# A helical minibinder against (d)CMP kinase

The binder covers a mixed surface on (d)CMP kinase from Candidatus Roizmanbacteria. Strands and neighbouring helices form a hydrophobic patch of phenylalanine, methionine and isoleucine side chains, bordered by charged and polar groups. The 72-residue minibinder lays its second and third helices, and the loop between them, across this surface. All structures and binding effects described here are computed predictions, not laboratory measurements.

Target sequence: MKYQNITISGRICTGKSTLFHALKDSLHWMTFSTSQFFRDYAKKNHHSLEKAEEQNDRITKEIDYKVQDMLSDQKFIIVEGWMAGALAKNNKHVLKVLLTCDNDMRIKRFALREHVTMMVAKQRIHDRESSLLATLQKIYHLKNIFDTSYYDVVIDTTGKNEEEIRDIVLTSLDPHLM

Starting binder: NRLEEEKEEVIAELAQLLPRDPQEAIDFMANFMRNFEPGSPEDERVFDDVLDAFFDLFSIHQREQSEEREEF

The predicted pose of the binder on its target:
């Protein structure tokens, strides 16, 4: 099999969690979400916001690179994370999946999930994505972490169900699975 | 000392959890990270040591699982 590991990246509400669990259920591979390891020091009881941000950036970078070592040294792992694919762009044994979705659909998904209006959902997505992208640009100096050239498979999830998205990934992993 | 004993206890727990239930070990590590409050260089070293130990244990476990899969 050409690919030994899978990464899943994408903006908020593109369906990353849905695909992540569907692939776990189909492949029975080890799963790892980098979001479990991030901390938000800025939202806790910090009196020195600048120092908290510096430590958070260091830890973020350390985890992302340990994940890359894991993807290089191990097999049968599915990693979900914003940086996972971009940092693995030169690793030919990682199947790098990018999920996209129409902005109107992402906003609708967020609004339903969080029980807020479309207006509030749009603003919260913008604020969270802008903040996260600014942090990642500071750490990694990449112009666009979702540049489609970094990825082996780009899936527009607008209008697709879980099984359709899963089957696209499985076919890309091993065409004989389908 | 207290910080060193806490570090060793956390690493020992990860070492017990990971072979039994890797997801539980991941959840335990994530909780450790969310509750960690940096204060001194020693606190940061303890954190780094725990993080290193987690990924080392994970690598050992995943290598063993991969070898079992390839034998079938």
């Amino acid at each position: 099999m050409k690919y030994q590991n899978i990464t899943i990246s994408g903006r908020i509400c593109t369906g990353k969690s849905t695909l992540f669990h569907a692939l776990k259920d189909s492949l029975h591979w080890m799963t790892f979400s980098t979001s479990q390891f991030f901390r938000d020091y800025a939202k806790k009881n910090h009196h020195s916001l600048e120092k908290a941000e510096e430590q958070n950036d260091r830890i973020t970078k350390e985890i992302d690179y340990k994940v890359q070592d894991m993807l290089s040294d191990q097999k049968f792992i599915i990693v979900e994370g914003w940086m996972a694919g971009a940092l693995a762009k030169n690793n030919k044994h990682v199947l790098k999946v990018l999920l996209t979705c129409d902005n109107d659909m992402r906003i609708k998904r967020f609004a339903l999930r969080e029980h807020v209006t479309m207006m509030v959902a749009k603003q919260r997505i913008h604020d969270r994505e802008s903040s996260l992208l600014a942090t990642l640009q500071k750490i990694y100096h990449l112009k666009n972490i979702f540049d489609t050239s970094y990825y082996d498979v780009v899936i527009d999830t607008t209008g697709k169900n879980e099984e359709e998205i899963r089957d696209i990934v499985l076919t890309s992993l091993d065409p004989h699975l389908m | 000392n207290r910080l060193e004993e806490e570090k060793e206890e956390v690493i020992a727990e990860l070492a017990q959890l990971l072979p039994r239930d890797p997801q539980e070990a991941i959840d335990f590590m994530a909780n450790f990270m969310r509750n960690f409050e940096p204060g001194s260089p020693e606190d940061e070293r303890v954190f780094d040591d725990v993080l290193d130990a987690f990924f080392d244990l994970f690598s050992i476990h995943q290598r063993e699982q991969s070898e079992e899969r390839e034998e079938f």

Substituted residues always belong to the binder. Each variant is compared with the baseline, the best design up to that point.

## Ala30 to Val and Arg69 to Tyr

Ala30, in helix 2, rests against target Gln36. Arg69, late in helix 3, touches target Phe76 and hydrogen-bonds to the His28 backbone. In the model, the pair appears to impair binding.

Val30 meets target Phe37 and Asp40 instead, while Tyr69 keeps both of the arginine's contacts. A β-branched valine may fit this helical site poorly, but either substitution could be responsible.

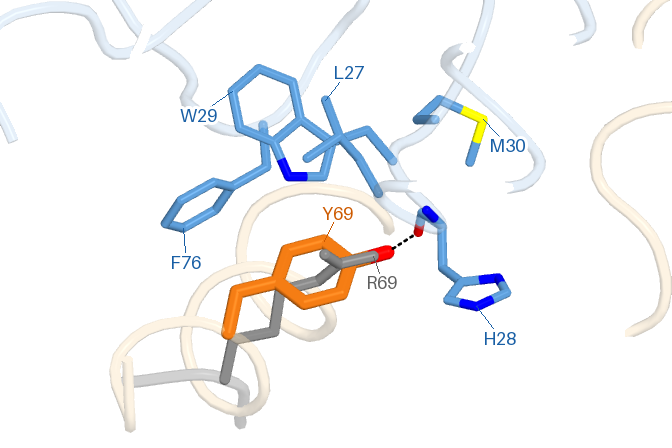
Arg69 to Tyr, with the old side chain gray, the new one orange, and target residues including His28 and Phe76 blue. Dashes in these pictures mark polar contacts in a single prediction; the text goes by what most predictions agree on, which may be fewer bonds.

## Met33 to Trp and Glu70 to Asp

Met33, in helix 2, contacts target Phe37 and Ile63, and Glu70, in helix 3, forms a salt bridge with target Lys75. Should both substitutions be made, recognition of the target is expected to deteriorate sharply.

The model can no longer place the binder reliably. A rigid indole is plausibly too bulky for a space that flexible methionine fits, though the shorter acid may contribute.

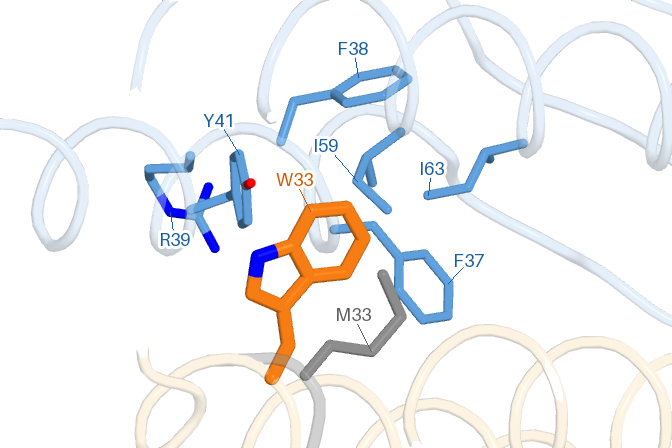
Met33 to Trp, with target Phe37, Tyr41, Ile59 and Ile63.

## Glu44 to Asp and Ser66 to Gly

At opposite ends of helix 3, Glu44 grazes target Gln55 and Arg58, and Ser66 lies against target Phe76. The prediction is that this pair likely disfavors complex formation.

Asp44 gains a hydrogen bond to target Gln55, but Gly66 hardly reaches target Phe76. Both new residues are poorer helix formers, which, with the lost packing, may outweigh the new bond.

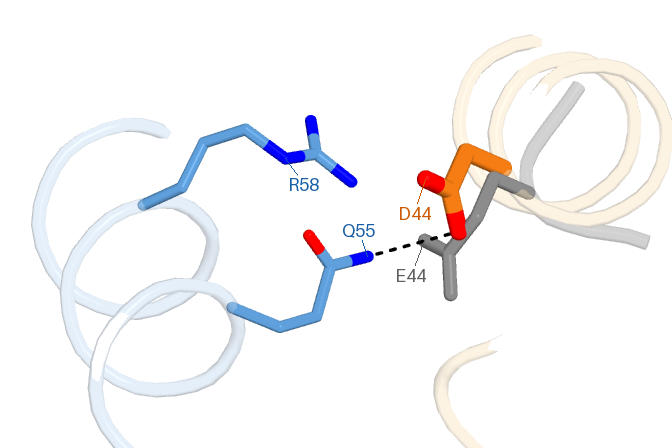
Glu44 to Asp, with target Gln55 and Arg58.

## Met29 to Phe and Leu51 to Glu

Met29, in helix 2, touches target Phe37, while Leu51, in helix 3, sits against target Glu62, Ile63 and Lys66. Relative to the baseline, these substitutions make the predicted interaction much weaker.

No dependable bound arrangement emerges. Glu51 would put a carboxylate beside the target's acidic Glu62 and nonpolar Ile63, a likely penalty that cannot be separated from the effect of Phe29.

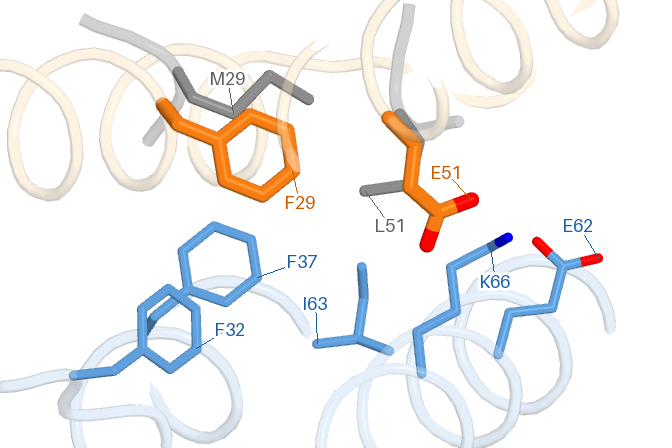
Leu51 to Glu and Met29 to Phe, with target Phe37, Glu62, Ile63 and Lys66.

## Phe47 to Glu and Leu51 to Ile

In helix 3, Phe47 leans on target Ile59, and Leu51, one turn along, on target Glu62, Ile63 and Lys66. The computed verdict is better binding, and this variant becomes the baseline.

Glu47 still touches target Ile59 and adds a salt bridge to Arg58, against which binder Glu44 now also settles. Ile51 retains target Glu62 and Lys66. Glutamate probably suits this border because its methylenes pack while its tip pairs with arginine, although isoleucine may share the credit.

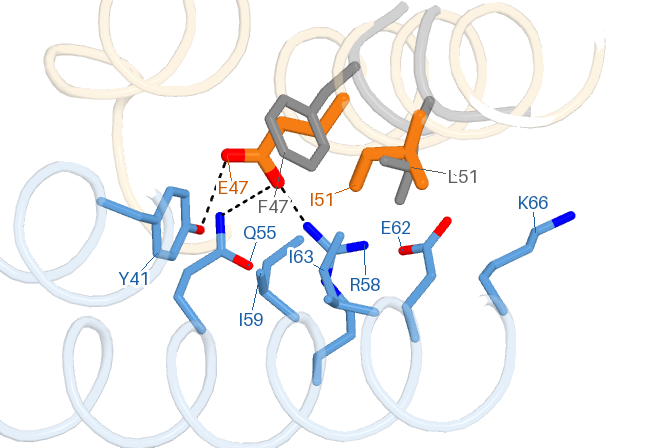
Phe47 to Glu and Leu51 to Ile, with target Arg58, Ile59, Glu62 and Lys66.

## Arg34 to Asn and Phe58 to Tyr

Arg34, in helix 2, has no persistent partner in this baseline. Phe58, in helix 3, covers target Met30, Met70 and Ile77. The pair appears to have essentially no effect on predicted binding and is not carried forward.

Asn34 hydrogen-bonds to the backbone of target Asp40 and touches Tyr41 and Lys44. Tyr58 preserves the ring's packing and bonds to the backbone of target Thr31. Binder Gln62 loses its bond to the target's Phe76 backbone, perhaps offsetting these gains.

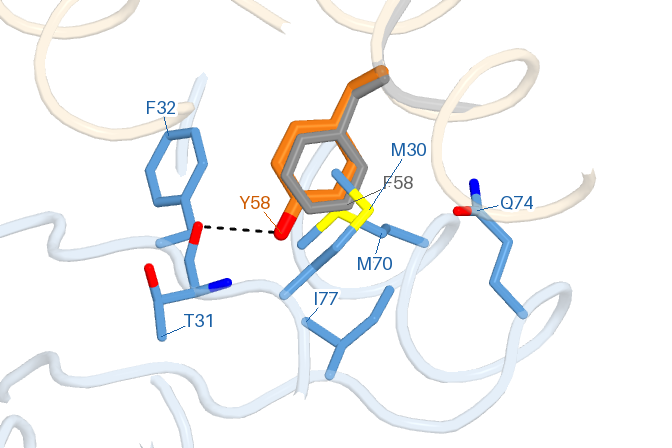
Phe58 to Tyr, with target Met30, Thr31, Met70 and Ile77.

## Phe55 to Leu and Arg69 to Val

Phe55, midway along helix 3, nestles among target Phe32, Ile63, Lys66 and Met70. Arg69 contacts target Phe76 and the His28 backbone. Should both be replaced, modelled recognition will deteriorate severely.

The binder's position becomes uncertain. Leucine may underfill the aromatic site, and valine cannot donate a side-chain hydrogen bond, so both changes could matter.

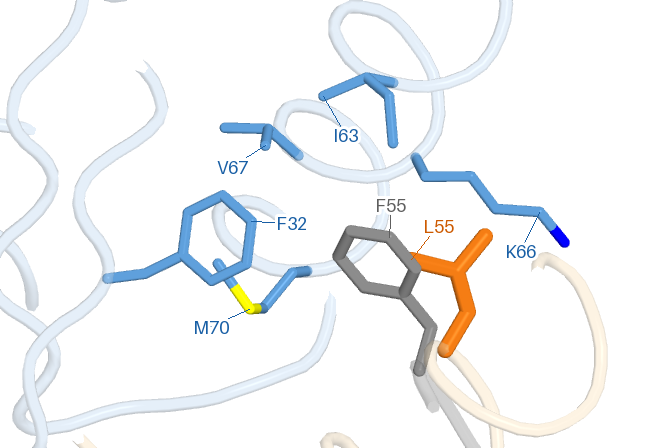
Phe55 to Leu, overlaid on the earlier design's pose, with target Phe32, Ile63, Lys66 and Met70.

## Asp27 to Thr and Glu70 to Arg

Asp27, in helix 2, only brushes target Gln36. Glu70 pairs with target Lys75 and touches Phe76. According to the model, this variant likely favors complex formation, and it becomes the baseline.

Thr27 hydrogen-bonds to target Gln36 and Asp40, and binder Ala30 gains contact with target Asp40 and Tyr41. Arg70 finds no lasting partner, so the gain comes despite a lost salt bridge. Removing a negative charge near target Asp40 may let helix 2 seat more closely, though neither substitution is tested alone.

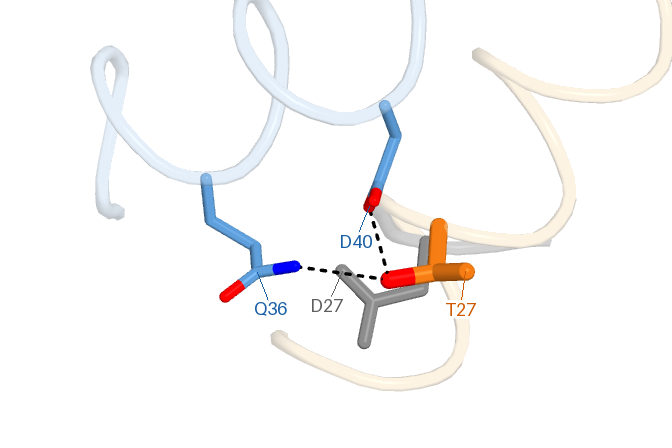
Asp27 to Thr, with target Gln36 and Asp40.

## Phe55 to Tyr and Arg63 to Lys

Phe55 now contacts target Phe32, Lys66, Val67 and Met70, while Arg63, further along helix 3, makes no consistent contact. Relative to the baseline, the pair makes the computed interaction far weaker.

Tyr55 keeps target Lys66 and Met70 but loses Phe32 and Val67, and binder Lys63 remains unengaged. The likelier cause is the added hydroxyl, which would be costly to bury among nonpolar groups and may displace the ring.

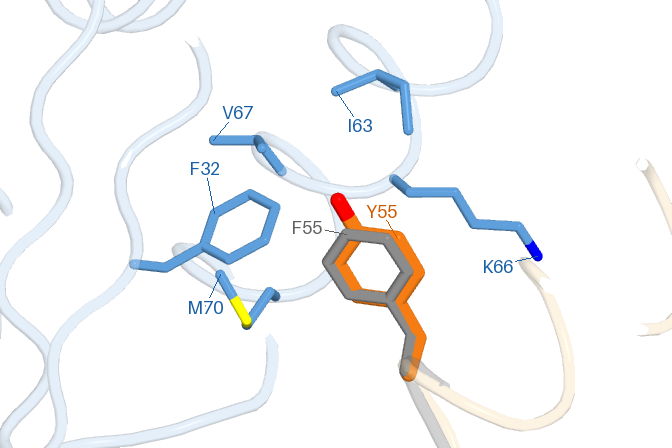
Phe55 to Tyr, with target Phe32, Lys66, Val67 and Met70.

## Thr27 to Glu and Phe58 to Leu

Thr27 bonds to target Gln36 and Asp40, and Phe58 spans target Met30, Thr31, Met70 and Ile77. The call on predicted binding is much worse.

Glu27 loses both hydrogen bonds and brings an acid back near target Asp40. Leu58 trades target Thr31 and Ile77 for Phe32. Binder Ile26 also loses target Phe37, suggesting that helix 2 loosens while helix 3 covers less of the strands.

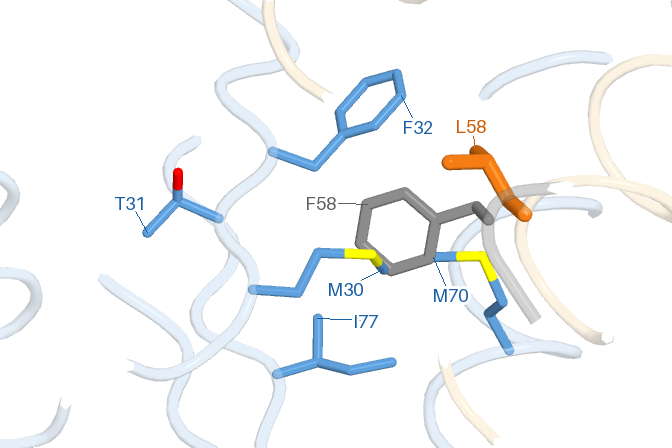
Phe58 to Leu, with target Met30, Phe32, Met70 and Ile77.

## Arg34 to Gly and Arg69 to Tyr

In this baseline, Arg34 bonds to the backbone of target Asp40 and lies along Tyr41 and Lys43. Arg69 only skims the target around His28 and Phe76. Together, the substitutions appear to impair modelled binding.

Gly34 makes only glancing contact with target Tyr41 and Lys44, as does Tyr69 with target His28. Glycine removes the side-chain packing and may fray the end of helix 2, although a cost from Tyr69 remains possible.

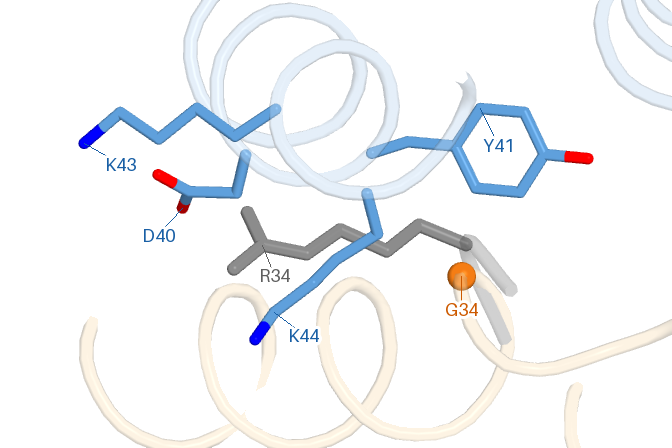
Arg34 to Gly, with target Asp40, Tyr41, Lys43 and Lys44.

## Glu47 to Asp and Phe58 to Asp

Glu47 engages target Gln55, Arg58 and Ile59, while Phe58 covers the patch around target Met30, Met70 and Ile77. Should both become aspartate, recognition is predicted to deteriorate greatly.

The model finds no convincing way to dock this variant. Placing a charge on the hydrophobic patch is probably the larger penalty, and the shorter Asp47 may also reach its partners less easily.

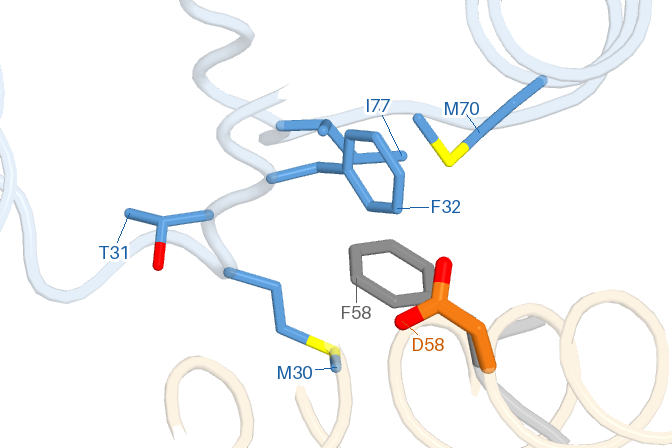
Phe58 to Asp, overlaid on the earlier design's pose, with target Met30, Met70 and Ile77.

## Met29 to Phe and Phe58 to Leu

Met29 rests on target Phe37, and Phe58 on target Met30, Thr31, Met70 and Ile77. In the prediction, this combination likely disfavors complex formation.

Phe29 keeps target Phe37 and adds Ile63, but Leu58 holds only target Met30, and binder Thr27 loses its bond to target Asp40. Both Leu58 variants lose target Thr31 and Ile77, which suggests that spanning this site takes a ring.

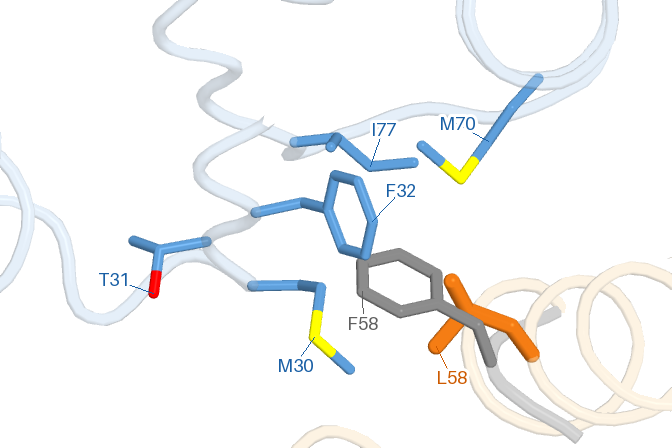
Phe58 to Leu, with target Met30, Thr31, Met70 and Ile77.

## Arg34 to Leu and Phe55 to Gly

Arg34 contacts target Asp40, Tyr41 and Lys43, and Phe55 sits among target Phe32, Lys66, Val67 and Met70. Against the baseline, the pair makes the expected interaction far weaker.

The resulting geometry is too uncertain to read contacts from. Gly55 presumably leaves a hydrophobic cavity and destabilizes helix 3, so little can be concluded about Leu34 itself.

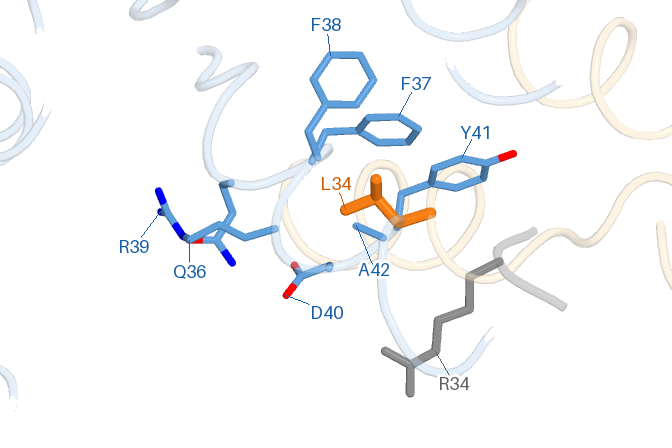
Arg34 to Leu, overlaid on the earlier design's pose, with target Phe37, Asp40 and Tyr41.

## Ile26 to Ser and Arg34 to Gly

Ile26, in helix 2, bridges target Phe32 and Phe37, while Arg34 holds the target around Asp40 and Tyr41. The model's verdict on binding is much worse.

Ser26 scarcely reaches either ring, and Gly34 has only marginal contacts. The drop exceeds that of the other Gly34 variant, pointing to the lost isoleucine packing as an added cost.

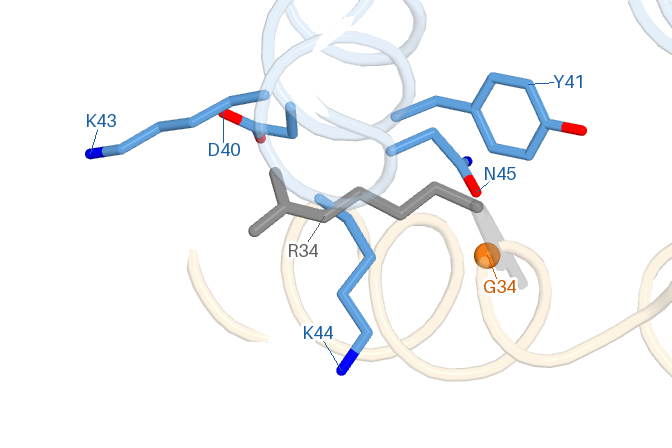
Arg34 to Gly, with target Asp40, Tyr41, Lys44 and Asn45.

## Glu37 to Asp and Pro38 to Leu

In the binder's loop, Glu37 hydrogen-bonds to target His47, and Pro38 touches target Lys51, Ala52 and Gln55. These substitutions appear to impair predicted binding.

Asp37 no longer holds the histidine, whereas Leu38 keeps the proline's partners. Shorter reach, a more flexible loop, or both could explain the result.

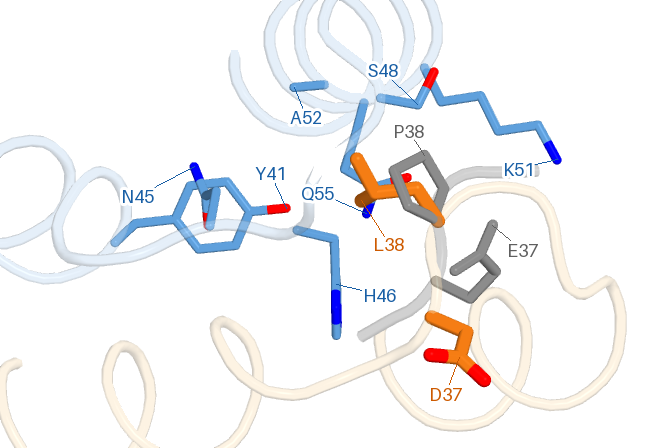
Pro38 to Leu and Glu37 to Asp, with target Lys51, Ala52 and Gln55.

## The final design and what the target wants

The best design overall carries Asp27 to Thr, Phe47 to Glu, Leu51 to Ile and Glu70 to Arg. It is predicted to bind better than the start, with a confidently modelled interface.

Final binder: NRLEEEKEEVIAELAQLLPRDPQEAITFMANFMRNFEPGSPEDERVEDDVIDAFFDLFSIHQREQSEERREF

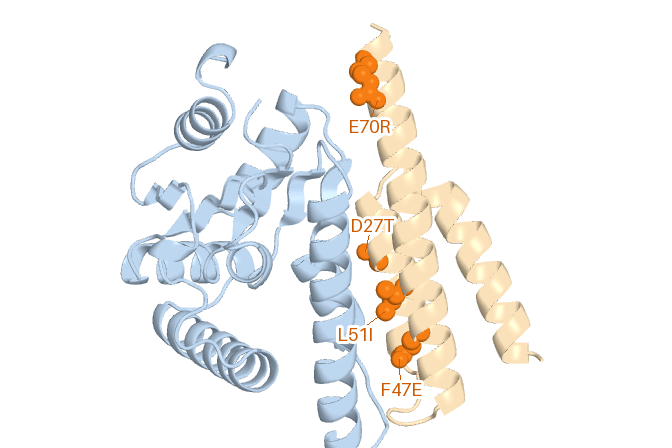
The final complex, with the target pale blue, the binder pale orange, and side chains that differ from the start as orange spheres.

Because substitutions come in pairs, preferences at single positions are inferences. The predictions favor a hydrophobic centre, with binder Ile26, Met29 and Met33 around target Phe37, and binder Phe55 against target Phe32 and Met70. Position 55 does best as phenylalanine, whereas 58 seems to accept phenylalanine or tyrosine, and 51 suits leucine or isoleucine.

At the rim, they favor a neutral hydrogen-bonding threonine at binder position 27, facing target Gln36 and Asp40, and glutamate at 47, facing target Arg58. They also favor arginine or asparagine at binder position 34 and retaining Glu37 and Pro38 in the loop. The salt bridge from position 70 appears dispensable.

The predictions argue against acids at binder positions 27, 51 and 58, smaller side chains at 26, 55 and 58, a hydroxyl at 55, tryptophan at 33, and glycine in the contacting helices.